# A helical minibinder against ribosomal protein mL53

This site on the large ribosomal subunit protein mL53 from Synchytrium asks one binder to suit several kinds of chemistry. A helix mixes nonpolar side chains with charges of both signs, a nearby strand offers backbone groups for hydrogen bonding, and loops bring prolines and further charges. The starting design, a 73-residue minibinder, lays its first helix across this surface and adds salt bridges from its second.

Target sequence: MLKFIEKVTVRSSPSVRSARTFLDSLYPDKNRAQNPKCVISVNISDSIETPSIEVIYKDKKSIKLDPSSMSAAEILKDINQHSRKLQMMEDINAS

Starting binder sequence: SLKEKLDSPLFRAFMYALEALAKVGNRYQEVKDGPQSAESEKELALLKGMIDAIRAIIANIEQQEREVAEYFA

Backbone model:
Amino acid sequence: MLKFIEKVTVRSSPSVRSARTFLDSLYPDKNRAQNPKCVISVNISDSIETPSIEVIYKDKKSIKLDPSSMSAAEILKDINQHSRKLQMMEDINAS
Amino acid sequence: SLKEKLDSPLFRAFMYALEALAKVGNRYQEVKDGPQSAESEKELALLKGMIDAIRAIIANIEQQEREVAEYFA
């Protein structure tokens, strides 16, 4: 997941389940090993009323997602869509 | 409900532990990528110990959540 991602920023209250599930999916060591330089910025606070997940890819495209209205599966699907495009482009260039 | 009263503190604690893990992990990588010295090697060892401790806390919270879910199953 993180291979083509430069930065992930998560801002959330401590009660948002899709944000927790998303964050939990980031920490398997294999994801970190794919891109050790990916910055994962997490801000958890009761004062955050509008949670957000922002992803900046290595090609500088960015997306911003609302975890209060999305399941973790929907969040991952949206994030992986651009990563799969970048992987396909890399595979074409390597052939 | 009693289940909700037990789940909410654990869920909150898990979220704050994830925030802490991200902060320490970012600092670990920052030091690893920067100038190397005897001082930076000591800081990396300390940060790795903190990462291991936070991961142990997360695993403990997950176990407590499983125990709560099993009690109310």

All structures and changes in binding here are computational predictions, with no measurement to confirm them. Each step makes substitutions in the best design so far and is compared with it.

## The Pro14 loop and the central helix of the target

In step 1, when Arg12Glu, Tyr16Asp and Arg55Lys are applied, binding should weaken greatly, so the starting design stays. The variant cannot be placed reliably, leaving only the old contacts to go on. Binder Arg12 and Tyr16 lie against target Pro14, with Tyr16 also covering Ile44, while Arg12 and Arg55 pair with target Asp46 and Asp29. New acids beside a nonpolar patch and an aspartate are plausibly a poor match.

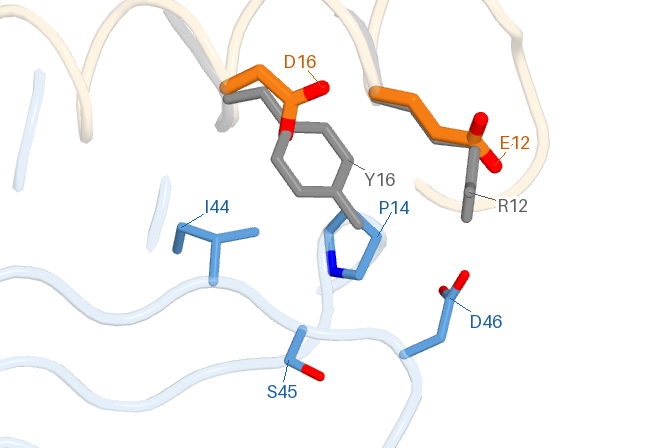
Tyr16Asp and Arg12Glu laid onto the earlier pose near target Pro14, Ile44 and Asp46, with old side chains gray, new ones orange and target residues blue. In every panel, a dashed line is a polar contact in that particular model; the text counts only contacts that most of the models share.

In step 2, our model suggests that Pro9Thr with Gly25Tyr enhances recognition of the target, and both are carried forward. Binder position 9 makes no lasting contact with either side chain. Gly25 only grazes target Arg32, whereas the tyrosine rests against it. An aromatic ring is a good partner for arginine and is the likelier source of the gain, though neither substitution is tested alone.

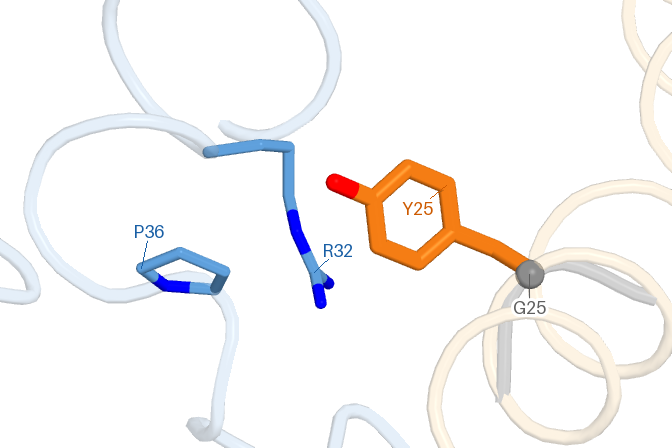
Gly25Tyr with target Arg32 and Pro36.

Step 3, Arg12Tyr with Met15Leu, leaves predicted affinity far below the best design so far and is dropped. No reliable placement emerges. Before the change, binder Arg12 touches target Pro14 and pairs with Asp46, and Met15 sits among target Pro14, Ala19, Arg20 and Ile44. A shorter, branched leucine may fit that space less well than flexible methionine.

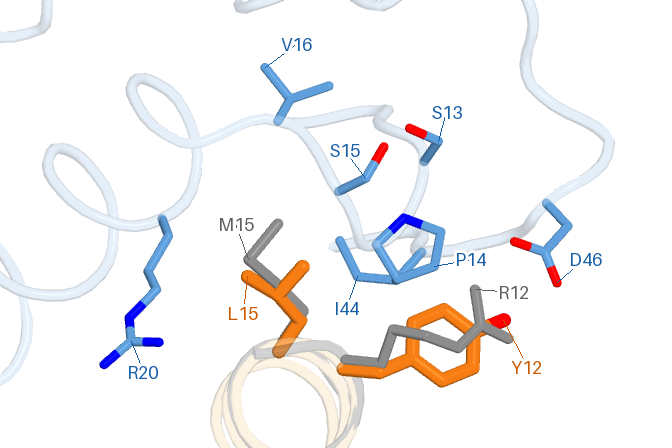
Met15Leu and Arg12Tyr laid onto the earlier pose near target Pro14, Arg20, Ile44 and Asp46.

The step 4 variant, Phe14Lys, Tyr16Thr and Leu18Tyr, shows greatly reduced binding in the model and is discarded. Binder Phe14 lies across target Arg20 and Asp24; lysine pairs with the aspartate but brings positive charge close to the arginine. Thr16 gives up the tyrosine's contact with target Pro14 and Ile44. Tyr18 still touches target Leu23 and Tyr27 and adds a hydrogen bond to Asp24. The new polar contacts apparently cannot make up for the repulsion and lost aromatic surface.

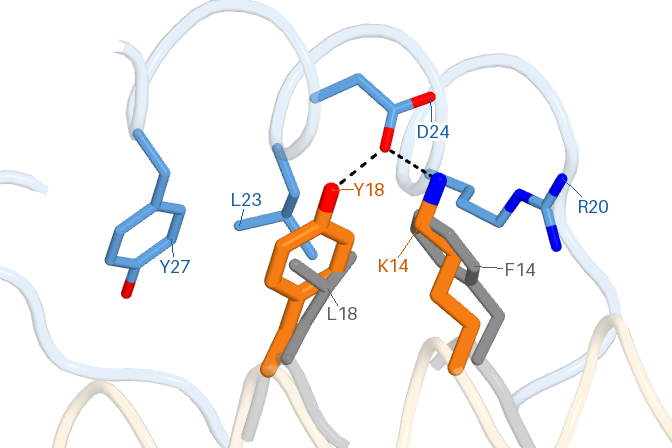
Leu18Tyr and Phe14Lys with target Arg20, Leu23, Asp24 and Tyr27.

## The target strand and its flanking loops

For the step 5 variant, Phe11Gly, Glu19Ser and Ala22Phe, the interface is predicted to bind far worse, and none is kept. Binder Phe11 covers target Pro14 through Arg17, plus Arg20, and glycine leaves that patch almost bare. Ser19 hydrogen bonds to the backbone of target Val42, where glutamate reaches that of Ile44. Phe22 extends the alanine's contact with target Val42 to Leu26 and Ile40. Lost coverage at 11, the shifted bond or crowding at 22 could each contribute.

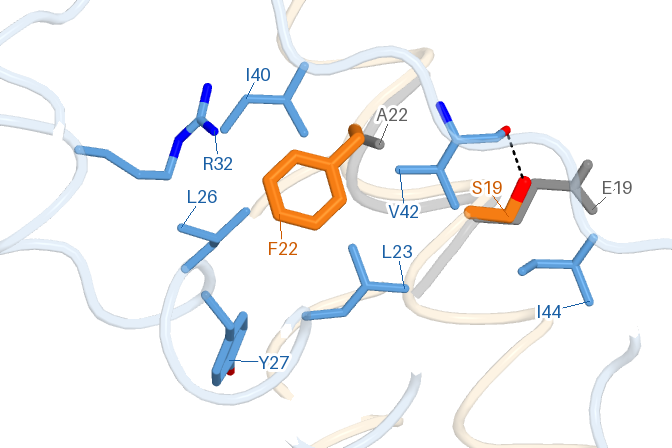
Ala22Phe and Glu19Ser with target Leu26, Ile40, Val42 and Ile44.

In step 6, when Glu19Gln is applied alone, modelled binding stays about the same, and the binder keeps Glu19. Glutamine loses contact with target Asn43 but still touches Val42 and Ile44 and hydrogen bonds to the Ile44 backbone. Reach and hydrogen bonding seem to matter more here than charge.

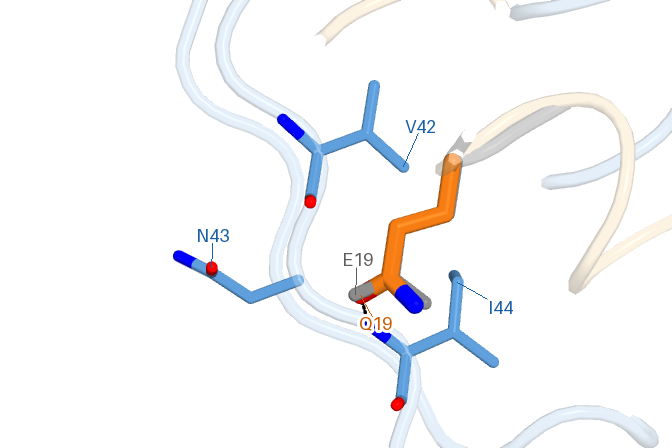
Glu19Gln with target Val42, Asn43 and Ile44.

In step 7, our model suggests that Gln29Tyr with Glu65Lys severely hinders recognition, so both are set aside. Binder position 29 touches target Pro36 with either side chain. On the binder's second helix, Lys65 turns a salt bridge with target Arg20 into a meeting of positive charges, which is the more probable cause.

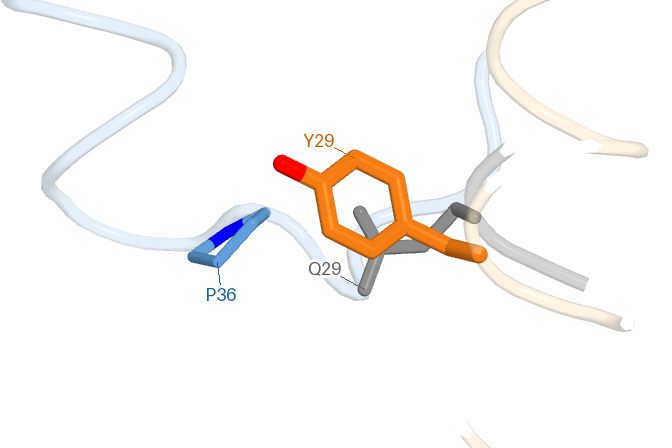
Gln29Tyr with target Pro36.

Step 8, Arg12Asn with Asn26Asp, sharply lowers predicted affinity and is not adopted. Binder Asn12 still touches target Pro14 but loses the salt bridge to Asp46. Binder Asn26 hydrogen bonds to the backbone of target Ile40, while Asp26 merely brushes Val39. Aspartate lacks asparagine's amide donor, which could explain the lost bond, but the two substitutions are not separated.

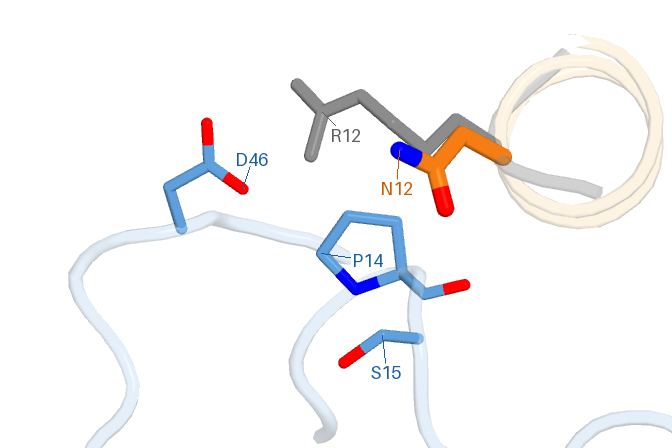
Arg12Asn with target Pro14, Ser15 and Asp46.

## The target's Arg17–Asp24 face and neighbouring strand

The step 9 variant, Phe11Gln, shows improved binding in the model and becomes the best design so far. Where phenylalanine only lies against the target's loop and first helical turn, glutamine hydrogen bonds to the Pro14 backbone and to Arg20 while still touching Arg17. Binder Leu18 also gains contact with target Arg20. An amide both donates and accepts hydrogen bonds, which probably suits this polar corner better than a ring does.

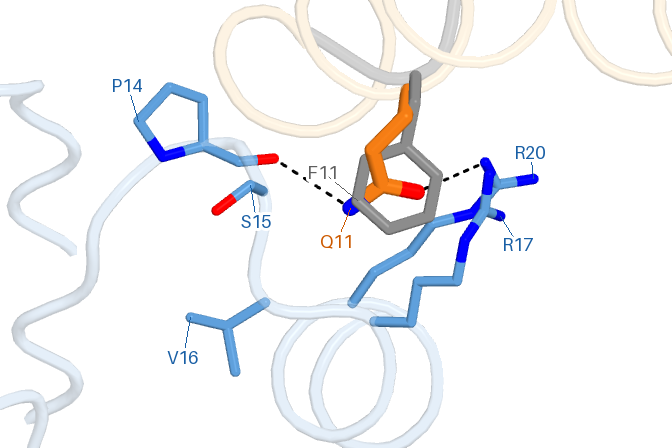
Phe11Gln with target Pro14, Arg17 and Arg20.

Step 10 repeats Glu19Gln with binder Gln11 in place. The interface is predicted to bind about as before, and the substitution is not kept. Again the hydrogen bond to the target's Ile44 backbone survives and the Asn43 contact goes.

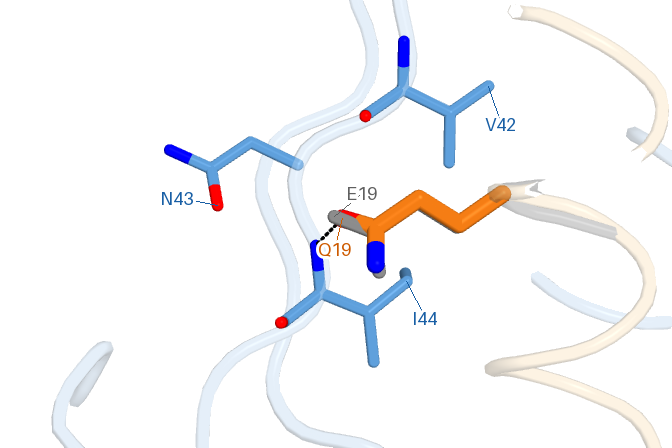
Glu19Gln beside target Val42, Asn43 and Ile44.

In step 11, when Lys5Glu, Glu19Gln and Ile58Lys are applied, binding should strengthen, and all three are carried forward. Binder position 5 stays clear of the target, and Gln19 behaves as it does alone. Ile58, on the second helix, makes no lasting contact, but lysine reaches target Asp24 to form a salt bridge. Binder Leu18 now touches that aspartate too. Since Glu19Gln is neutral by itself, the new charge pair is the likeliest explanation, though a contribution from Glu5 cannot be excluded.

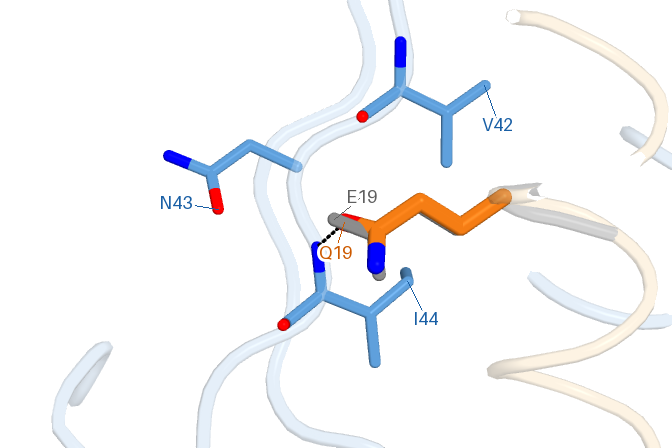
Glu19Gln from step 11 with target Val42, Asn43 and Ile44.

## Around target Tyr27, Asp29 and Asp46

In step 12, our model suggests that Arg55Phe has little effect on recognition, and the binder keeps Arg55. The arginine pairs with target Asp29 and hydrogen bonds to the Tyr27 backbone. Phenylalanine gives up both and leans on Tyr27 instead. Either the aromatic contact compensates or the polar contacts are worth little.

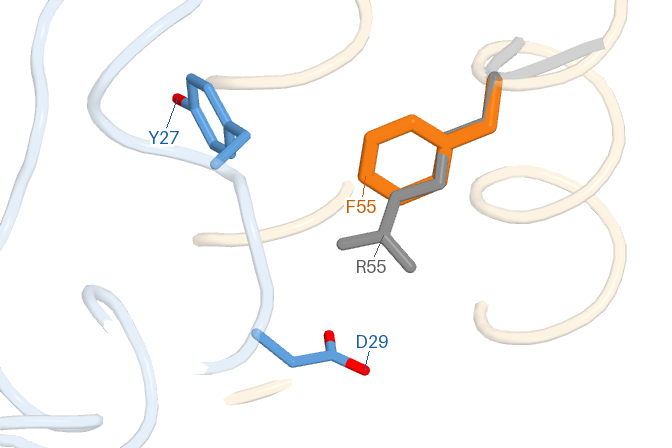
Arg55Phe with target Tyr27 and Asp29.

Step 13, Arg12Ser, leaves predicted affinity about level with the best design so far, which stands. Serine loses the salt bridge to target Asp46 and hardly reaches Pro14. That bridge therefore looks dispensable, at least in this background. Its loss alone is unlikely to explain steps 1, 3 and 8, which points to the accompanying substitutions or to the particular side chains placed at 12.

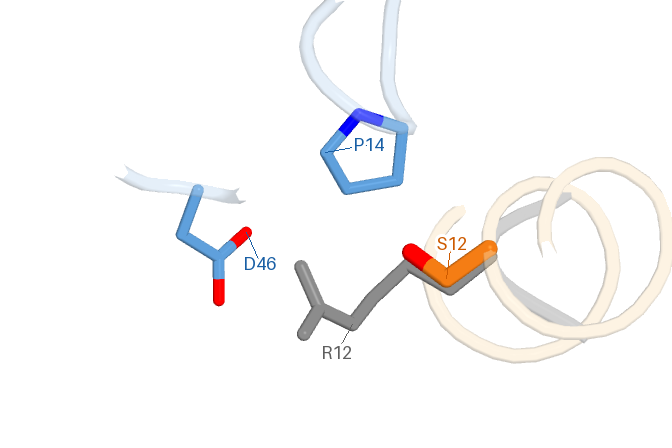
Arg12Ser with target Pro14 and Asp46.

The step 14 variant, Leu21Phe, shows reduced binding in the model and is dropped. Both side chains touch target Tyr27, but with the ring present, binder Leu18 loses contact with target Asp24 and binder Arg55 loses its bond to the Tyr27 backbone. The bulkier residue may nudge its neighbours out of position.

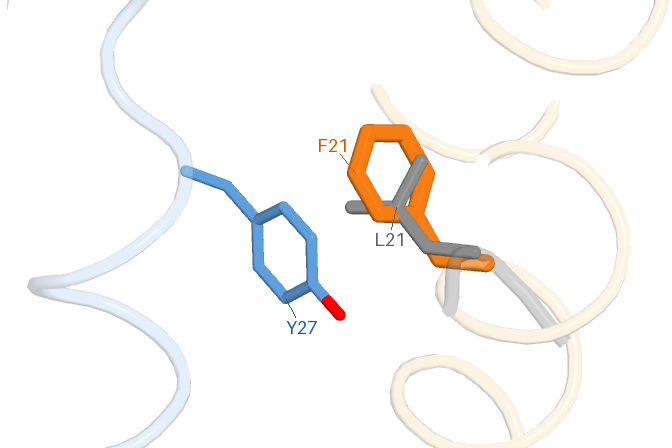
Leu21Phe with target Tyr27.

## The target helix from Arg17 to Arg32

For the step 15 variant, Gln11Asn with Tyr25His, the interface is predicted to bind far worse, and neither is kept. Binder Asn11 retains the hydrogen bonds to the target's Pro14 backbone, Arg17 and Arg20, but no longer lies against Arg17. His25 touches target Tyr27 as the tyrosine does, yet loses Arg32. The Leu18 and Arg55 contacts lost in step 14 disappear here too. Both replacements are smaller, so reduced reach is a plausible cause.

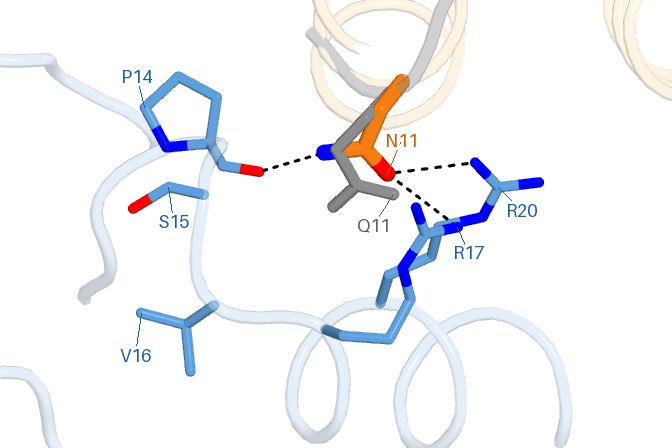
Gln11Asn with target Pro14, Arg17 and Arg20.

In step 16, when Leu21Lys, Tyr25Ile and Gln29Lys are applied, binding should weaken, so the best design so far stands. Binder Lys21 and Ile25 both touch target Tyr27, but isoleucine misses Arg32. Lys29 trades resting on target Pro36 for hydrogen bonds to the Pro36 and Cys38 backbone. The same Leu18 and Arg55 contacts go, and binder Arg55 ends up close to target Arg32. Lost aromatic contact and repulsion may outweigh the new bonds.

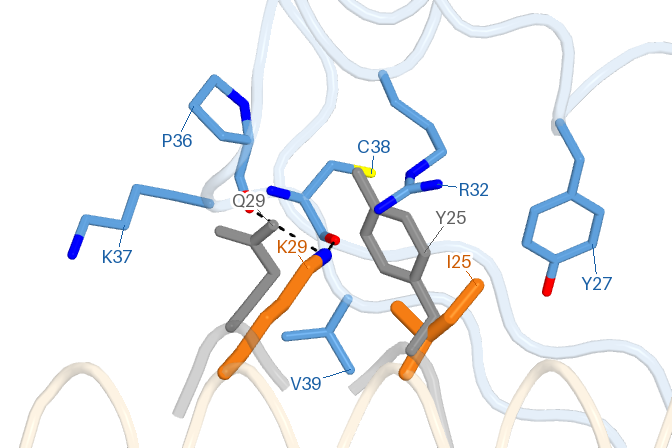
Tyr25Ile and Gln29Lys with target Tyr27, Arg32, Pro36 and Cys38.

In step 17, our model suggests that Leu18Phe, Leu21Tyr and Arg55Met together hinder recognition, and they are discarded. Binder Phe18 keeps target Leu23 and Asp24 but exchanges Arg20 for Tyr27. Tyr21 still touches target Tyr27, while Met55 makes no lasting contact. Elsewhere, binder Lys58 loses its salt bridge to target Asp24, Gln11 its bond to target Arg17, and Gln29 its contact with target Pro36. As in step 14, extra bulk may unsettle the surrounding interface.

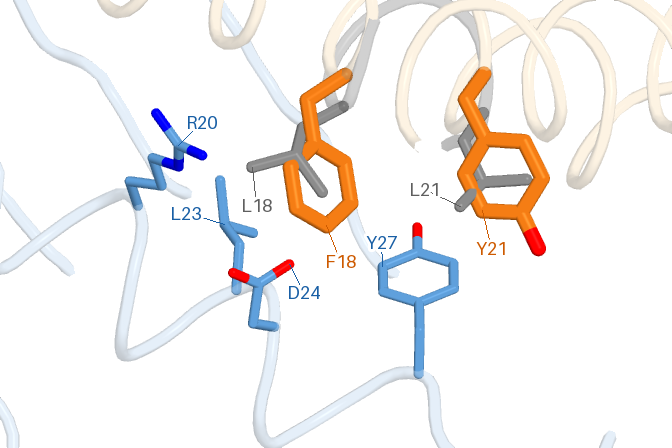
Leu18Phe and Leu21Tyr with target Arg20, Leu23, Asp24 and Tyr27.

## What the target wants from a binder

The best design overall comes from step 11 and carries Lys5Glu, Pro9Thr, Phe11Gln, Glu19Gln, Gly25Tyr and Ile58Lys. It is predicted to bind far better than the start, with a confidently modelled interface.

Final binder sequence: SLKEELDSTLQRAFMYALQALAKVYNRYQEVKDGPQSAESEKELALLKGMIDAIRAIKANIEQQEREVAEYFA

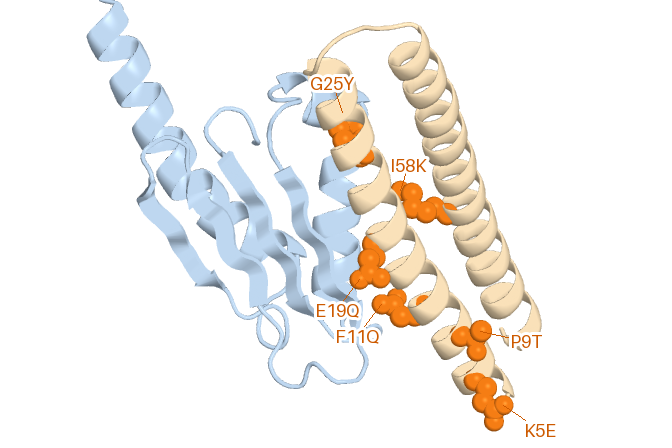
The whole final complex, with the target pale blue, the binder pale orange and side chains that differ from the start as orange spheres.

The predictions favor a nonpolar center on the binder's first helix: Phe14, Met15, Tyr16, Leu18, Leu21 and Ala22, covering the target's helix, Pro14 and strand. Around it, they favor glutamine at 11 for target Pro14, Arg17 and Arg20, tyrosine at 25 for target Tyr27 and Arg32, and glutamate or glutamine at 19 and asparagine at 26 for the strand backbone. On the second helix, they favor lysine at 58 opposite target Asp24 and glutamate at 65 opposite target Arg20. Binder position 12 tolerates serine, and 55 tolerates phenylalanine.

The predictions argue against positive charge near target Arg20, small polar residues at binder position 16, rings at 18 or 21, and smaller side chains at 11 or 25. Of these warnings, only phenylalanine at 21 is tested alone; the rest are inferred from combined substitutions.